# Nanobody substitutions against a YcgL domain

The surface this nanobody covers combines a short helix, a hydrophobic stretch of strand and neighbouring charged loops. It belongs to a YcgL domain-containing protein from Oleiagrimonas.

Target sequence: MHCHVYASRRKTETYLWLRDPEQLEHLPEALQTLLGELRFVLEVELDAARKLPHQDTEQVLCNLREQGWHLQLPPGENA

Starting nanobody: DVQLVESGGGLVQPGGSLRLSCAASESISSSDTMAWYRQGPGEQRELVAVIFRFDQTAYADSVKGRFTISRDNAKNMVYLLMSNLRPEDTAVYYCNRENEGPWGQGTQVTVSS

Modelled complex:
């Protein structure tokens, strides 16, 4: 799956993963408010075999398929 | 339309705790994004906490570590547990689904020094 990754300028160490950049216009409004201005970071090809340092790859893929976005919070913020 | 009723506000001393409740008139799906907002005197409404699909939570930096959002979908309830309260937390607190109208009347929280 081809992914586009953005960093939040408002919330530190917080990233938004998108499958389709046009999905930026369709994010939940609370998510847009939380993140504020976004800065493009990189594109990546993600599949089930790719290991991510602080995230479950299957969960990232699931979120991208189900809702079109995945929110990556700083380590230890998700309880 | 979903009707949302906030409750649990009150007068509390700095360092104190309160739990706010939000009752929904119809079922809240686990896929709904629910959020708490607040509006202080003369201020714009600001996001405080949000709970997303699969119960992922996020917070405004000003309340991170002090506030906890949760929900009970079986009871159609959303909660905001507020601890270590400060005078700056004084506001009317609102819950909402996706920042969509209509907004409820809110519940007043007053932290007096």
């Amino acid at each position: 799956m081809h992914c586009h990754v953005y960093a939040s300028r408002r919330k530190t160490e917080t990233y938004l993963w998108l499958r389709d950049p046009e999905q930026l216009e369709h994010l939940p409004e609370a998510l847009q408010t939380l993140l504020g201005e976004l800065r493009f970071v990189l594109e990546v090809e993600l599949d089930a075999a790719r290991k991510l340092p602080h995230q479950d790859t299957e969960q990232v893929l699931c979120n991208l398929r189900e809702q079109g976005w995945h929110l990556q919070l700083p380590p230890g913020e998700n309880a | 339309d979903v009707q949302l009723v906030e409750s649990g506000g009150g007068l509390v001393q700095p360092g104190g705790s309160l739990r706010l409740s939000c009752a929904a008139s119809e079922s809240i799906s686990s896929s709904d994004t629910m959020a708490w907002y607040r509006q202080g005197p003369g201020e714009q409404r600001e996001l405080v906490a949000v709970i997303f699909r699969f119960d992922q939570t996020a917070y405004a930096d000003s309340v991170k570590g002090r506030f906890t959002i949760s929900r009970d979908n079986a009871k159609n309830m959303v909660y905001l547990l507020m601890s270590n309260l400060r005078p700056e937390d004084t506001a009317v607190y609102y819950c909402n689904r996706e920042n969509e109208g209509p907004w409820g009347q809110g519940t007043q929280v007053t932290v007096s020094s």

Numbering is sequential along each chain, not by an antibody scheme. All structures and binding effects here are computed, not measured.

Initially, the binder's L47, V50 and CDR3 lie against the target helix around A30, while CDR2 reaches the strand at W69 and L71. Each mutant is compared with the reference, the best design so far.

## E98D

What does shortening the binder's CDR3 glutamate to aspartate do? Predicted binding is about the same. E98 rests on target P28, while D98 also touches E29 and hydrogen-bonds to the backbone of E29 and A30. These additions bring no clear gain, and the reference stays.

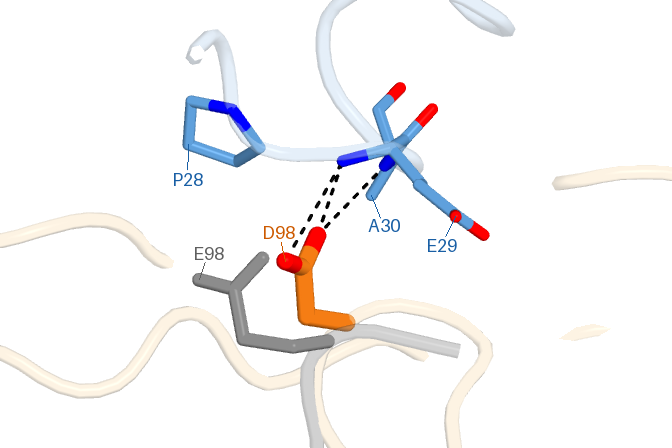
E98D beside target P28, E29 and A30, with the old side chain gray, the new one orange and target residues blue. Here and below, any dashes link polar atoms that lie close in one sampled model; the description keeps to bonds found in a majority of the models.

## F52A

How does alanine fare in place of this CDR2 phenylalanine? The modelled interface deteriorates sharply. F52 packs against target L31, W69 and L71, and without it no reliable binding pose emerges. A methyl group probably cannot cover this hydrophobic patch.

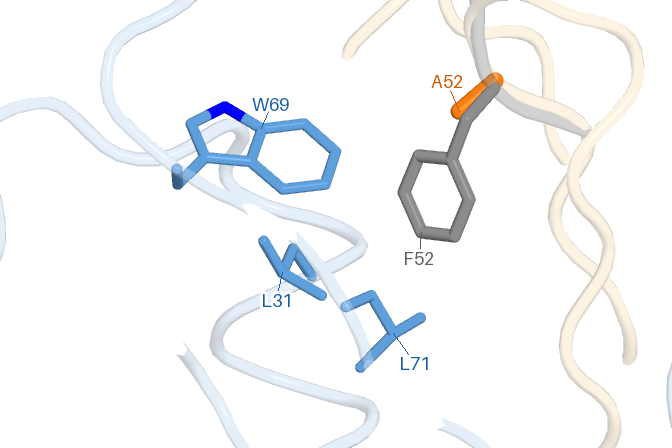
F52A, overlaid on the reference pose, with target L31, W69 and L71.

## Y59K

What happens when this CDR2 tyrosine becomes lysine? Predicted binding is stronger, and the mutant becomes the reference. K59 keeps the backbone hydrogen bond to target K11 and adds contact with A79. The binder's D61 now packs on K11 and hydrogen-bonds to the side chain and backbone of T12, although its K64 leaves target E77. The flexible lysine may let this edge settle closer.

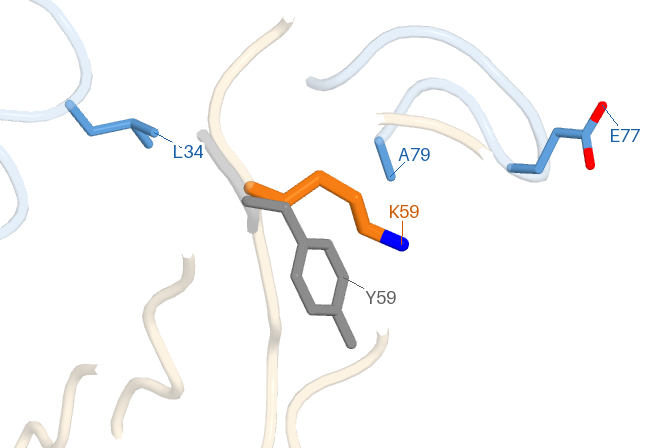
Y59K with target L34, E77 and A79.

## E98D alongside K59

How does aspartate at CDR3 position 98 perform with K59 present? The modelled interface improves, so D98 is carried forward. In this background E98 only grazes target P28 and E29, whereas D98 packs on both and bonds to the backbone of E29 and A30. A short carboxylate plausibly suits the exposed amides at a helix start.

Elsewhere, binder T57 gains hydrogen bonds to target N78, and K64 shifts from N78 to E77. Binder A58 loosens from L34, and G65 loses a backbone bond to E77. These shifts may also contribute.

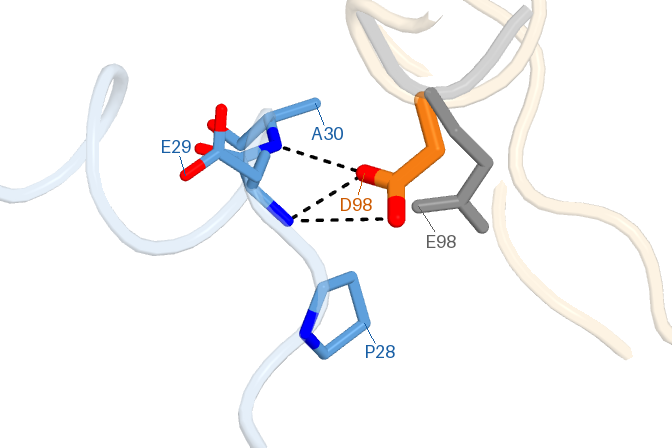
E98D in the K59 background, with target P28, E29 and A30.

## V50Y

What is the effect of tyrosine at this CDR2 position? The mutant is far inferior by the score. V50 sits against target A30, and Y50 yields no dependable pose. The ring is probably too large for the space beside the helix.

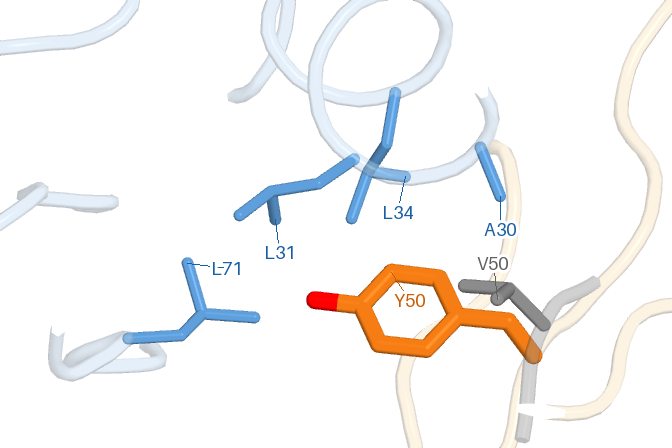
V50Y with target A30, L31, L34 and L71.

## T57Q

How does glutamine compare with this CDR2 threonine? Predicted binding is weaker. T57 hydrogen-bonds to target N78 through both backbone and side chain, while Q57 merely brushes L73. A new salt bridge from binder K64 to target E77 does not compensate, suggesting that the short hydroxyl is better placed than a long amide.

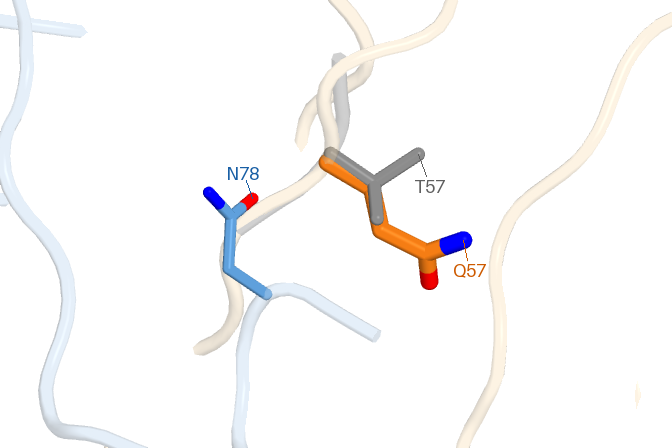
T57Q with target N78.

## G101R

What follows from replacing this CDR3 glycine with arginine? The score is essentially unchanged, and G101 stays. Neither residue makes lasting contact with the target. Binder D98 loses its packing on target E29 and its bond to A30, at no evident net cost.

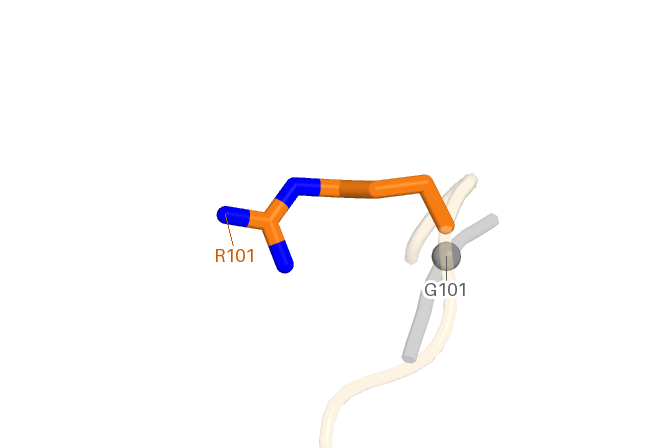
G101R, with no target residue near enough to draw.

## A58V

What does valine do in place of this CDR2 alanine? Predicted binding is much weaker. A58 lightly touches target L34, L71, L73 and E77, while V58 packs on L31 and L34, as V50 now does too. However, binder Q56 and T57 lose hydrogen bonds to target L71 and N78, and R53 trades contact with Q67 for a salt bridge to E66. The added bulk seems to displace CDR2.

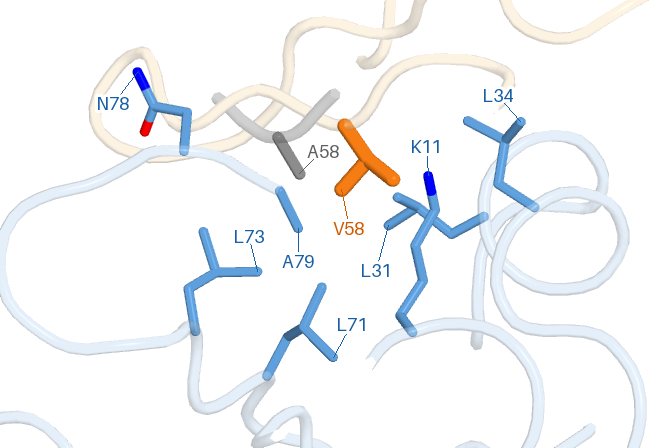
A58V amid target L31, L34, L71, L73 and N78.

## A58S

And serine at the same position? The modelled interface deteriorates severely, with no trustworthy pose. Serine is barely larger than alanine, so the likelier problem is a hydroxyl among the target's leucines.

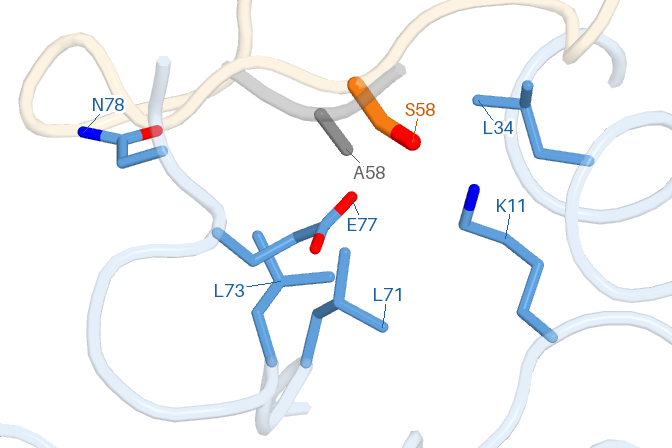
A58S near target L34, L71, L73 and E77.

## T33K

How does lysine fare in place of the binder's CDR1 threonine? By the score, it is greatly inferior. Binder T33 packs on target P28, while the mutant has no well-defined pose. A long, charged side chain may not fit against the proline.

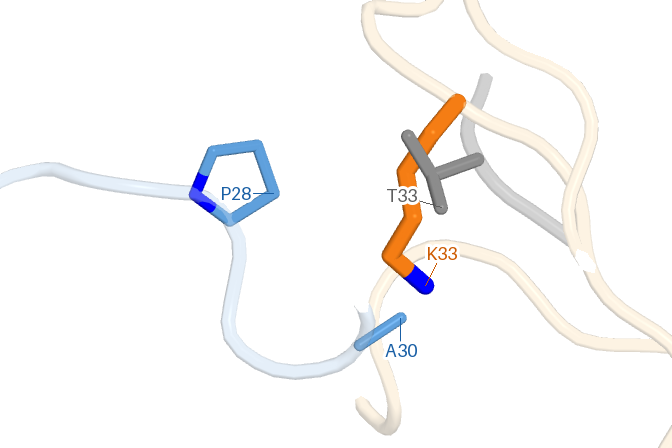
Binder T33K with target P28 and A30.

## A35G

What happens when this CDR1 alanine becomes glycine? Predicted binding is far weaker. A35 only skims target A30, and G35 has no steady contact. Binder F52, T57 and D61 lose interactions with target L71, N78 and K11, respectively, while R53, Q56 and K59 gain them with E66, L71 and A79. So small a direct contact hardly explains the drop; the methyl may support the nanobody's own structure.

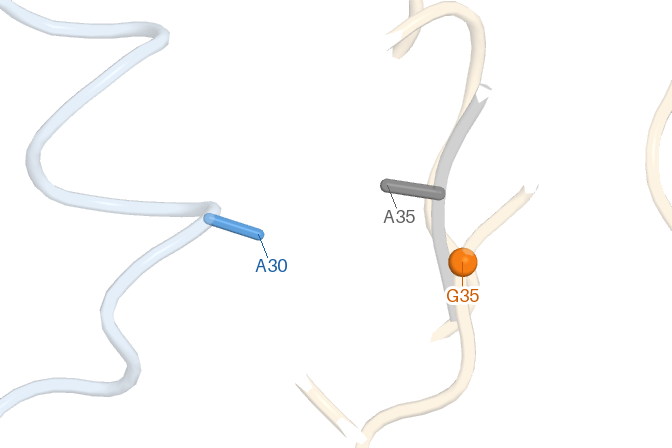
A35G with target A30.

## A35V

What about valine there? The modelled interface holds roughly steady, and alanine is retained. V35 skims target A30 just as A35 does, so the site apparently tolerates a little more bulk without benefiting.

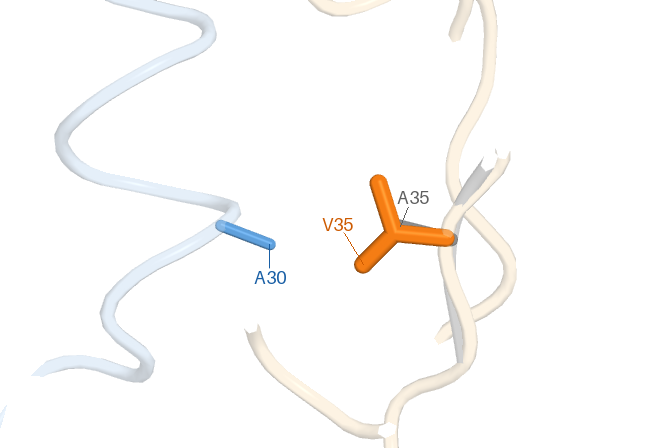
A35V with target A30.

## D98Y

What does tyrosine do at CDR3 position 98? Predicted binding becomes much weaker. D98 bonds to the backbone of target E29 and A30, whereas Y98 gives no reliable pose. A bulky phenol probably cannot reproduce that close polar fit.

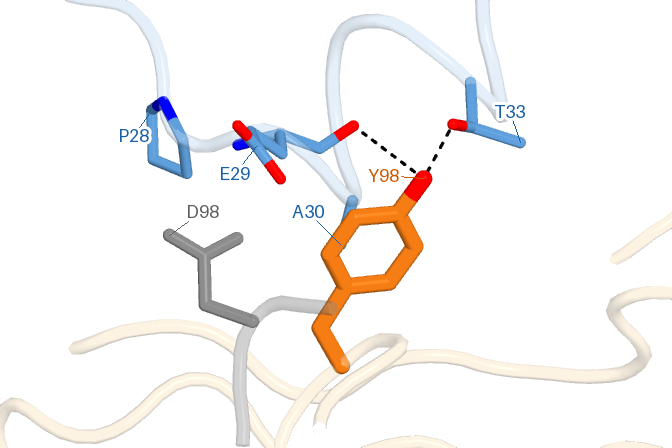
D98Y with target P28, E29, A30 and T33.

## A58Y

How does an aromatic ring fare at CDR2 position 58? It is far inferior by the score. Alanine's light contacts with the target's leucines give way to an uncertain pose, consistent with the crowding inferred for valine.

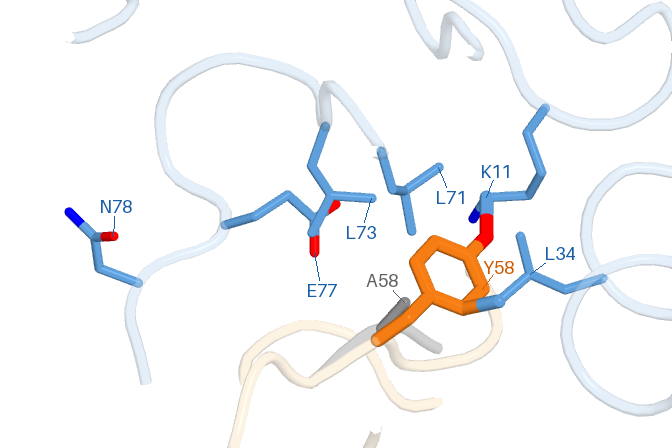
A58Y near target K11, L34, L71 and L73.

## A58N

And asparagine in that place? The modelled interface deteriorates greatly, again without a dependable pose. The amide adds both size and polarity beside target L34, L71 and L73, and either could be responsible.

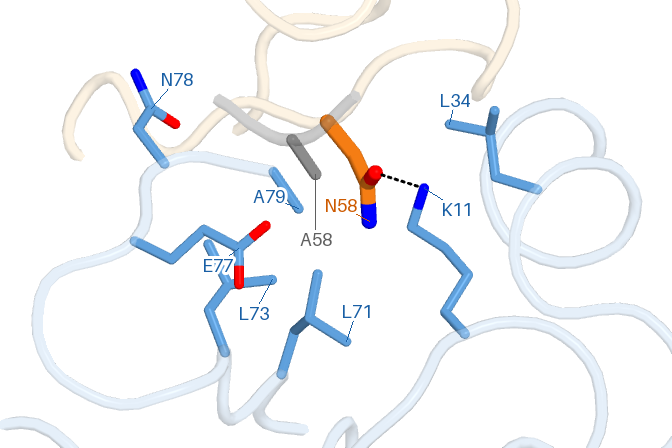
A58N near target L34, L71, L73 and N78.

## D98F

How does phenylalanine compare with the CDR3 aspartate? Predicted binding is far weaker, and no convincing pose forms. The ring cannot accept the target's backbone hydrogen bonds. Since both aromatics behave alike, tyrosine's hydroxyl is unlikely to have been the problem.

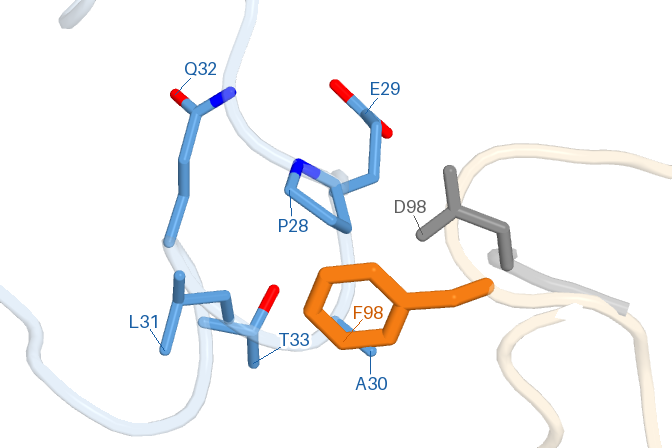
D98F, overlaid on the reference pose, with target P28, E29, A30 and T33.

## F52Y

What does adding a hydroxyl to the CDR2 phenylalanine do? The mutant is superior by the score and becomes the reference. Y52 keeps target L31 and W69 but gives up L71, to which binder Q56 also loses its hydrogen bond. Meanwhile, binder V50 gains packing on L31, and R53 hydrogen-bonds to Q67. The hydroxyl shows no bond of its own to the target, so the gain may come from a subtle repositioning of CDR2.

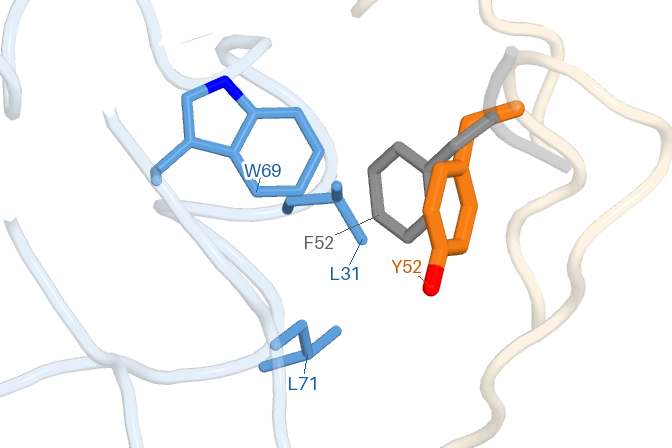
F52Y with target L31, W69 and L71.

## What this target wants

The best design combines F52Y, Y59K and E98D. Its interface is confidently modelled, and its predicted binding is much stronger than the starting nanobody's.

Final nanobody: DVQLVESGGGLVQPGGSLRLSCAASESISSSDTMAWYRQGPGEQRELVAVIYRFDQTAKADSVKGRFTISRDNAKNMVYLLMSNLRPEDTAVYYCNRDNEGPWGQGTQVTVSS

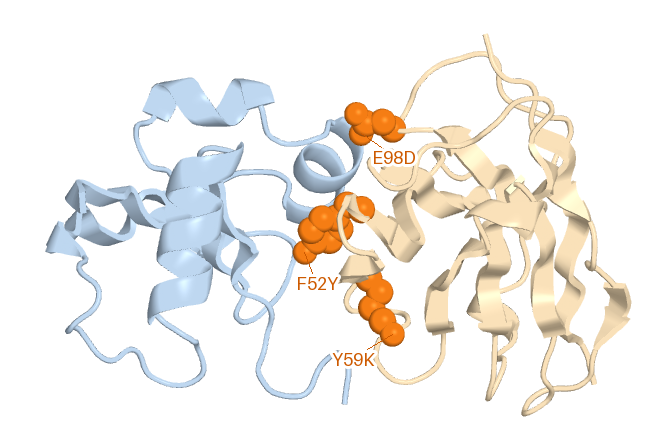
The final complex, with the target pale blue, the binder pale orange and the substituted side chains as orange spheres.

The predictions favor an aromatic ring at binder position 52, preferably tyrosine, over target L31 and W69. Around it they favor compact residues: V50 against the helix, T33 against target P28, and alanine at 58, where all tested replacements fare far worse. Position 35 accepts alanine or valine. L47 also packs on the helix but is untested.

At the edges, the predictions favor precise polar contacts: T57 to target N78, lysine at 59 with D61 engaging target K11 and T12, and, once K59 is present, aspartate at 98 bonding to the helix backbone. They argue against aromatics at 50 or 98, added bulk or polarity at 58, lysine at 33, glutamine at 57, and trimming 35 to glycine or 52 to alanine.